# A nanobody against ribosomal protein bL17

The nanobody covered a patch of β-strands and adjoining helices on large ribosomal subunit protein bL17 from Mycoplasma mycoides subsp. mycoides SC. This surface combined an exposed strand edge with aliphatic, polar and charged side chains.

Target sequence: MSYIQKRGQNTAWRTALMRNLTTELIINESLEVTQTRAKELRRHFDHMITLAKRGDLHSRRQAASWLRDIDADKKETALQKLFNKLAKKYENRNGGYTSILKLDNRKGDNAPMVIIKLI

Starting nanobody: QGQLVESGGGLVQPGGSLRLSCADAGSDFGRNYFAWYRQAPGKERELVARIDNTGSTTYADFVKGRFTISRDNAKSTLYLQMNSLKPEDTAMYYCARLVPGPDYYLVYWGQGTRVTVSA

The predicted pose of the binder on its target:
């Protein structure tokens, strides 16, 4: 019936958001989000890179359980890009796979906004 | 996902003016938000100006009053009118398309156009 309670508030909704953002960051490589979300997203993304650098079947299954199955008309999923391209890109780097560019606060809600992008 | 192509950069004397253009080959220009960013040598990329899909604008503190961002939805083109240019405005200027998502924006970057302000 519902997820429902009221928006379960923090846990279920935040997890769904982070799975979506992790997937979009892999595909698009650059997002604008709130600063709070960028910091959390960085942790999840760093974990995905760690799994991809290990490269074994268990790591691939673990990453697949987190990422959404979204692809552009290029026919490459986020999982495929992560393991086939990003793992190679960062094979000689230990951490620090993203940069955060601070922006002015958004008008209206005054939230601190940033761009998070892959290095 | 069309390409963004900036033009209008060049060499100009202090106090001069330039008009930057950004042609967007994408199909949803009118729904998207846009921004100009700049990156001076040795510095991080920073927001210059932003315009939403209703034409509402925001400016970084350092450029407010001298620059004007505008958009022509019929021509799918973003503009930055830059007046009273100073040597510190010397930078690579980037057009960015911001595609709204449910609590984030996908950010797409142009290749940049160089602006040099020197005597």
């Amino acid at each position: 019936m519902s997820y429902i309670q009221k928006r379960g508030q923090n846990t279920a909704w935040r997890t769904a958001l982070m799975r979506n953002l992790t997937t979009e960051l892999i595909i698009n490589e650059s997002l604008e989000v709130t600063q709070t979300r960028a910091k959390e997203l960085r942790r999840h993304f760093d974990h995905m890179i760690t799994l991809a650098k290990r490269g074994d079947l268990h790591s691939r299954r673990q990453a697949a359980s987190w990422l959404r199955d979204i692809d552009a008309d290029k026919k490459e999923t986020a999982l495929q890009k992560l393991f086939n391209k990003l793992a190679k890109k960062y094979e000689n780097r230990n951490g620090g796979y993203t940069s955060i560019l601070k922006l002015d606060n958004r008008k209206g809600d005054n939230a601190p906004m940033v761009i998070i992008k892959l290095i | 996902q069309g390409q963004l192509v900036e033009s209008g950069g060049g060499l100009v004397q202090p106090g001069g003016s330039l008009r930057l253009s950004c042609a967007d080959a994408g199909s949803d220009f009118g729904r998207n938000y846009f921004a100009w960013y700049r990156q001076a040598p040795g510095k991080e990329r920073e927001l210059v100006a932003r315009i939403d899909n209703t034409g509402s604008t925001t400016y970084a503190d350092f450029v407010k009053g001298r620059f004007t961002i505008s958009r022509d939805n019929a021509k799918s083109t973003l503009y930055l009118q830059m007046n009273s240019l100073k040597p510190e405005d010397t930078a690579m200027y980037y057009c960015a398309r911001l595609v709204p998502g449910p609590d984030y924006y996908l950010v797409y970057w142009g290749q940049g156009t160089r602006v040099t302000v020197s005597a």

All structures and binding outcomes here were computed, not measured. Numbering is sequential along each chain and follows no antibody scheme.

The binder's CDR3 loop lay along target S30, L31 and E32 and reached the helical residues L21, E24, N28 and R37. Its framework covered target L101, L103 and I115.

## 1. Y105→F and V107→P

Binder Y105 and V107 made backbone hydrogen bonds with target E32 and S30, respectively. With both changes installed, the nanobody was predicted to be a far inferior binder to the start, and it could not be placed reliably. Proline lacks an amide hydrogen and may have disrupted the strand pairing, although neither change was isolated.

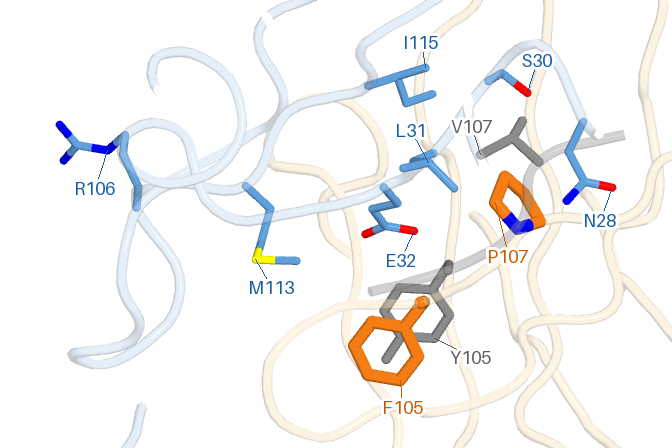
V107→P and Y105→F near target S30, E32 and I115, with old side chains gray, new ones orange and target residues blue. Only one of the repeated predictions is pictured each time, with dashes for its possible hydrogen bonds; the discussion ignores those that don't recur across predictions.

## 2. R50→L and V107→G

Binder R50, in CDR2, formed a salt bridge with target E32, while V107 nestled against target S30, L31, E32 and I115. The predicted result was a large loss of binding, with no dependable pose. Leucine cannot pair with a carboxylate and glycine has no side chain to pack, so either could have contributed.

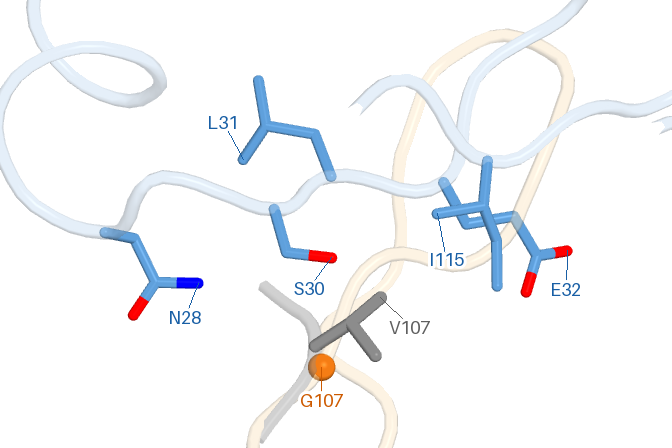
V107→G, laid onto the earlier pose, near target S30, L31, E32 and I115.

## 3. Y105→P and V107→H

Binder Y105 and V107 held CDR3 alongside the target strand. When these changes were applied, computed binding went down sharply and the placement became uncertain. Proline may have disturbed the backbone pairing, and histidine may have been too large and polar for the valine's site.

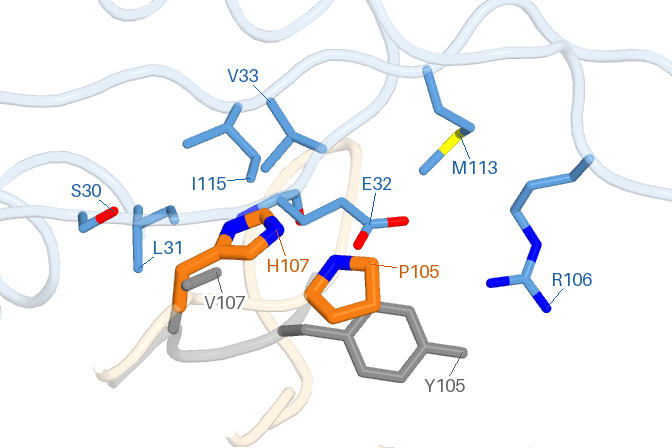
V107→H and Y105→P, laid onto the earlier pose, beside target S30, E32 and I115.

## 4. R50→Y and Y104→K

Binder R50 paired with target E32, and Y104 rested against target L21 and E24, hydrogen-bonding to the latter. Under these changes, modelled binding was far worse, and no trustworthy arrangement emerged. Any attraction between lysine and target E24 apparently could not replace the aromatic packing and the arginine's salt bridge.

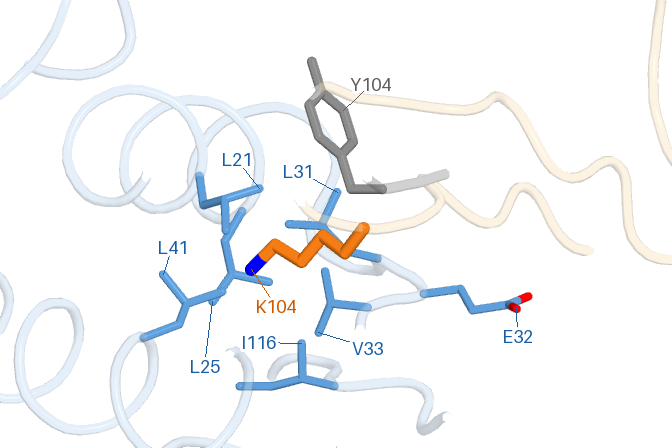
Y104→K, laid onto the earlier pose, near target L21, L31 and V33.

## 5. D103→W and V107→L

Binder D103 formed a salt bridge with target R37, and V107 lay against the strand edge. The computed verdict was detrimental.

Tryptophan contacted target W13, L17 and R37 but made no ion pair. Leucine kept the backbone hydrogen bonds to target N28 and S30 while losing contact with L31. The added packing probably did not offset these losses.

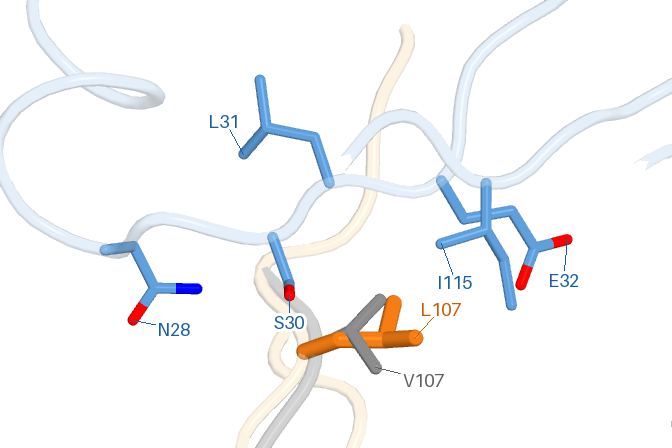
V107→L among target N28, S30, L31, E32 and I115.

## 6. Y104→D and Y108→F

Binder Y104 and Y108 hydrogen-bonded to target E24 and N28, respectively. Relative to the best design so far, still the start, this one was expected to bind far worse. Its position was unresolved, but aspartate might have repelled target E24, and phenylalanine lacked a hydroxyl to offer target N28.

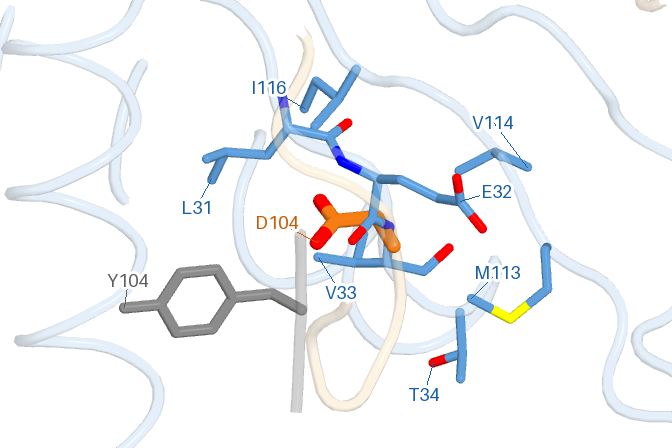
Y104→D, laid onto the earlier pose, near target L31, E32 and V33.

## 7. D103→W and V107→T

Binder D103 paired with target R37, and V107 touched target L31 and I115. With these changes installed, the predicted binder was much inferior and had no reliable pose. Design 5 differed only in having leucine at 107, suggesting that hydrophobic character mattered more there than the valine-like shape of threonine.

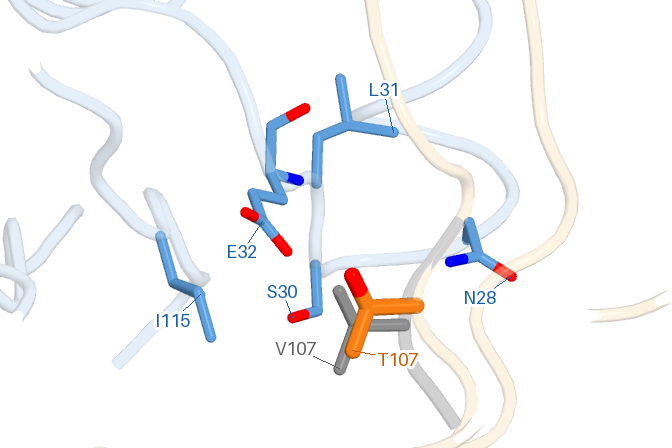
V107→T beside target S30, L31, E32 and I115.

## 8. Y59→T and Y105→H

Binder Y59 grazed target D104, while Y105 paired with the backbone of target E32. The prediction was a loss of binding.

The nanobody adopted a different pose, with T59 making no lasting contact. H105 met target L21, V33, T34 and R37 and hydrogen-bonded to the T34 backbone, seemingly a poor substitute for the original pairing.

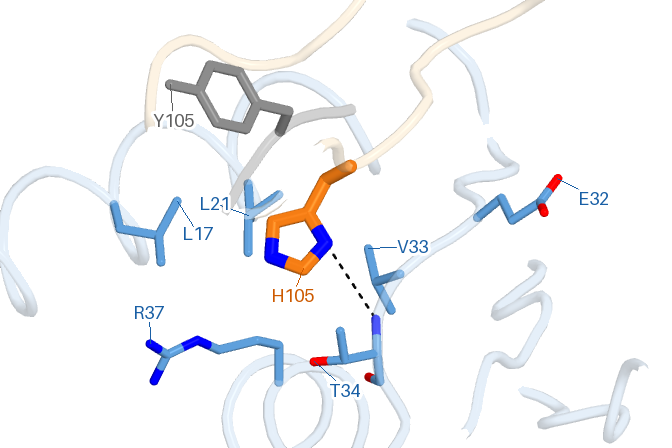
Y105→H near target L21, V33, T34 and R37, with the old binder laid onto the new pose.

## 9. R50→G and Y104→L

Binder R50 countered the charge of target E32, and Y104 covered target L21 and E24. When both were replaced, predicted binding fell steeply and the complex was poorly defined. Glycine's lack of charge, leucine's lack of a ring and hydroxyl, or both may have been responsible.

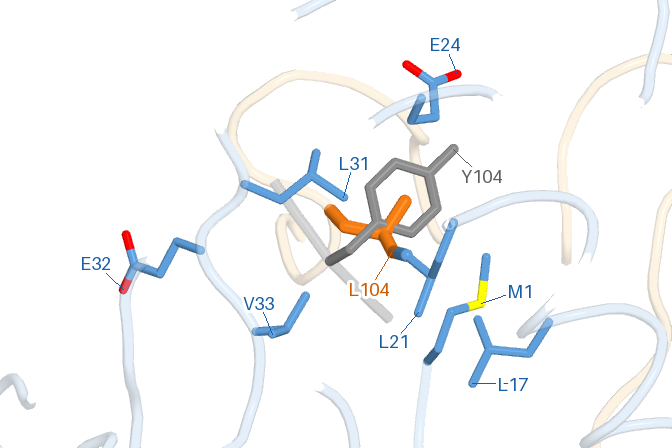
Y104→L near target L21, E24 and L31.

## 10. L106→Y and V107→T

Binder L106 leaned on target E24 and N28, next to the strand contacts of V107. Under these changes, computed binding was much worse, and no contacts could be assigned with confidence. Threonine at 107 was again a plausible cause, though the bulkier tyrosine could also have interfered.

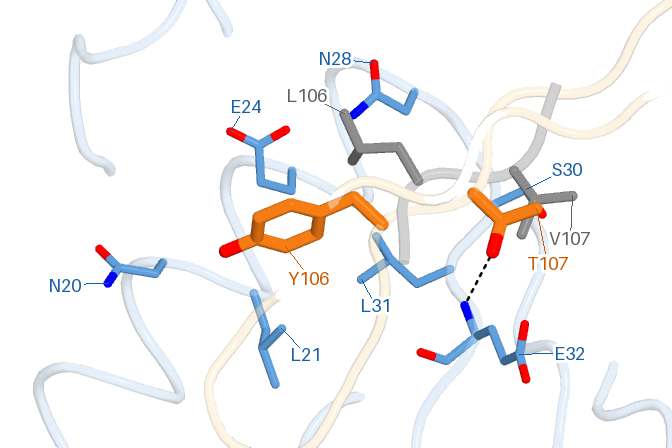
V107→T and L106→Y near target E24, N28, S30 and L31.

## 11. Y59→K and L106→G

Binder Y59 lightly touched target D104, and L106 contacted target E24 and N28. The modelled effect was inconsequential, and the start was retained.

K59 had no steady partner, G106 only brushed target N28, S30 and L31, and binder Y104 gained contact with target L31. Neither original side chain appeared essential.

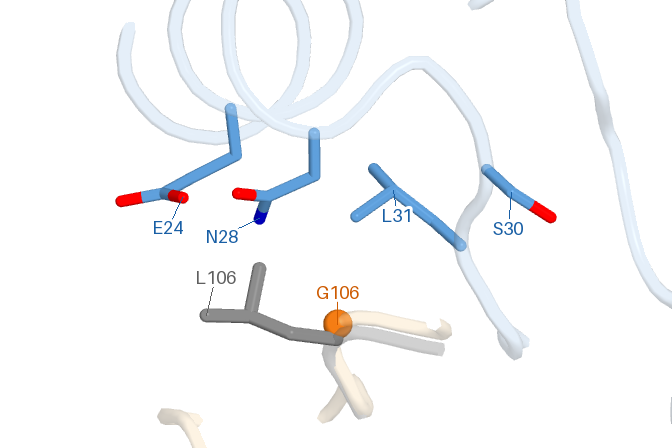
L106→G beside target E24, N28, S30 and L31.

## 12. Y33→D and Y105→F

Binder Y33, in CDR1, had no persistent target contact, whereas Y105 lay against target E32. Relative to the start, this design was predicted to bind better, and both changes were carried forward.

F105 preserved the packing and backbone hydrogen bond, D33 remained unengaged, and binder Y37 gained contact with target L101. These contacts did not reveal which change helped. The tolerance of F105 did point to proline as the likelier problem in design 1.

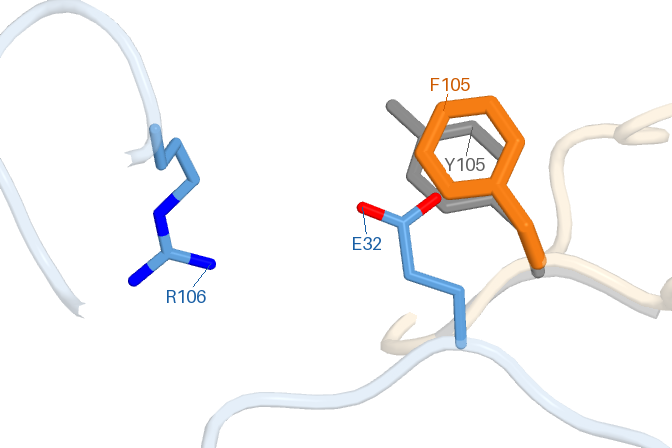
Y105→F beside target E32 and R106.

## 13. V107→M and Y108→L

Binder V107 fitted against the target strand and I115, while Y108 touched and hydrogen-bonded to target N28. With these changes installed, the binder was predicted to be far inferior to design 12 and could not be positioned reliably. Methionine may have been too long for its site, and leucine had no side-chain group for hydrogen bonding.

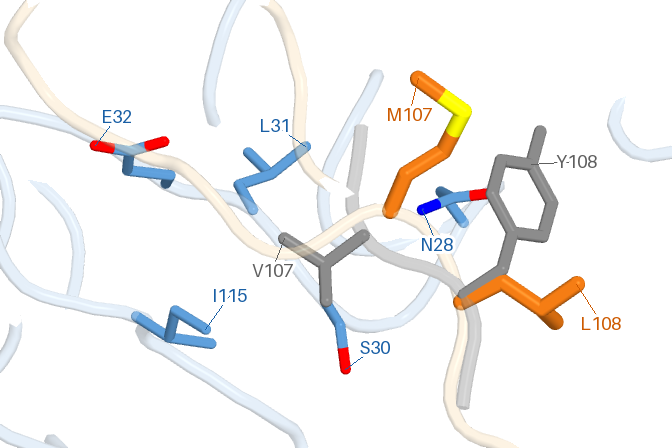
V107→M and Y108→L, laid onto the earlier pose, near target N28, S30 and I115.

## 14. T54→S and G101→R

Neither binder T54, in CDR2, nor G101, in CDR3, touched the target consistently. The prediction was a gain in binding, making this the best design so far, and both changes were kept. The new residues also lacked steady partners, so direct contacts did not explain the gain. An effect on loop conformation was possible.

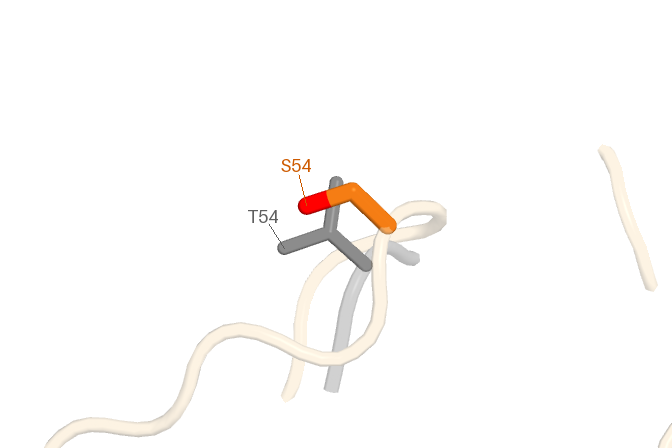
T54→S, with no target residue close enough to be drawn.

## 15. Y104→F and L106→V

In design 14, binder Y104 contacted target L21, E24 and L31 and hydrogen-bonded to E24, while L106 touched target N28. When these changes were applied, predicted binding stayed roughly flat, and they were not kept.

Both new residues preserved the packing, but the E24 hydrogen bond disappeared, as did the links from binder V107 and Y108 to target N28. The ring at 104 therefore seemed more important than its hydroxyl.

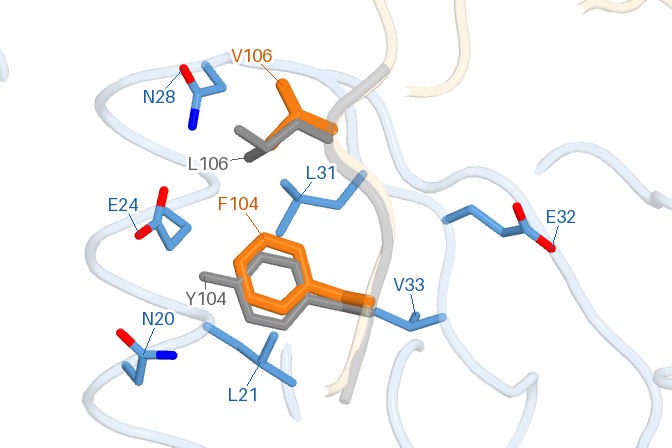
Y104→F and L106→V near target L21, E24, N28 and L31.

## 16. L98→F and D103→G

Binder L98 skimmed target E32, while D103 now touched target L17 and made a backbone hydrogen bond to target R37. Under these changes, modelled binding was essentially unaffected, so design 14 stood.

F98 reached target E32, L103 and I115, and G103 kept the hydrogen bond but lost the L17 contact. The two effects may have been small or may have cancelled.

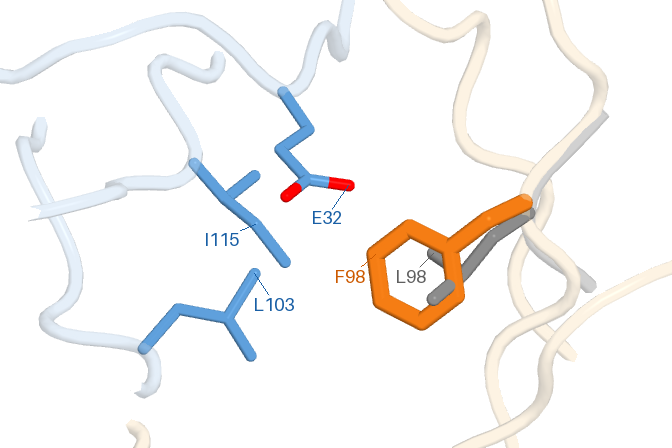
L98→F against target E32, L103 and I115.

## 17. R50→K and Y104→E

Binder R50 now bridged target E32 and D104, and binder Y104 covered target L21, E24 and L31. Relative to the best design so far, this one was expected to bind far worse.

Lysine scarcely reached target E32, glutamate touched target L21 but sat near the like-charged E24, and binder Y108 lost its hydrogen bond to target N28. Lost salt bridges and new repulsion were both plausible causes.

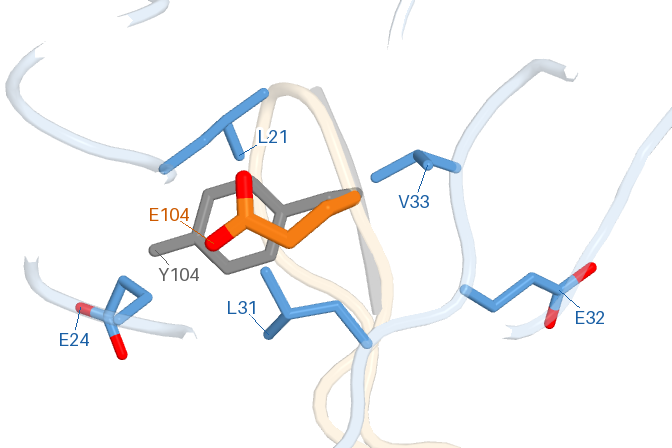
Y104→E near target L21, E24 and L31.

## 18. Y104→E and L106→N

Binder Y104 hydrogen-bonded to target E24, and L106 rested on target N28. The computed verdict was strongly detrimental.

Asparagine retained the N28 contact, glutamate lay against target L21, E24, L31 and V33, and binder R101 gained a salt bridge with target E24. With binder R50 intact this time, the likeliest cause was a carboxylate placed among hydrophobic residues and beside another acid.

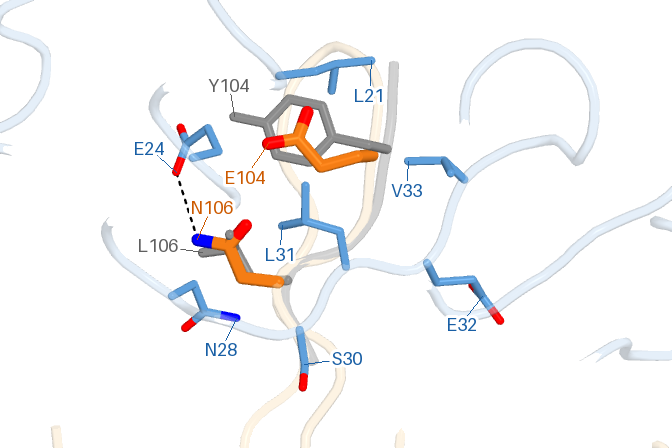
Y104→E and L106→N among target L21, E24, N28, L31 and V33.

## What the target wants from a binder

Design 14 was the best overall. It carried Y33→D, T54→S, G101→R and Y105→F, had a confidently modelled interface, and was predicted to bind far better than the start.

Final nanobody: QGQLVESGGGLVQPGGSLRLSCADAGSDFGRNDFAWYRQAPGKERELVARIDNSGSTTYADFVKGRFTISRDNAKSTLYLQMNSLKPEDTAMYYCARLVPRPDYFLVYWGQGTRVTVSA

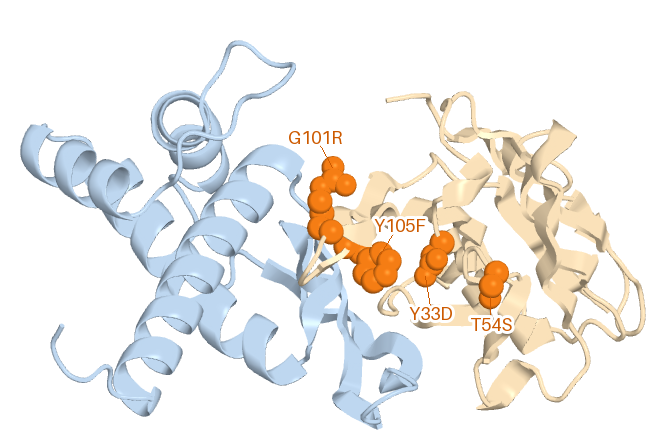
The final complex, with the target pale blue, the binder pale orange and side chains that differ from the start as orange spheres.

The predictions favored a CDR3 that paired with the target strand through the backbones of binder positions 105 and 107. Phenylalanine or tyrosine suited 105, and compact, hydrophobic valine suited 107. Every design replacing that valine fared worse, though each carried a second change. The predictions also favored an aromatic ring at binder 104, over target L21 and L31, and arginine at binder 50, reaching target E32 and D104.

Around this core, binder Y37, R45, L47 and W109 covered the hydrophobic patch of target L101, L103 and I115. Binder S56, T58, Y108 and W109 hydrogen-bonded to target K107, D104, N28 and S30, respectively. Binder positions 59, 98, 103 and 106 tolerated some variation, and three of the four retained changes made no steady target contact.

The predictions argued against proline in the paired segment, against glycine, polar or larger residues at binder 107, against giving up the salt bridges of binder R50, and against an acid at binder 104 beside target E24.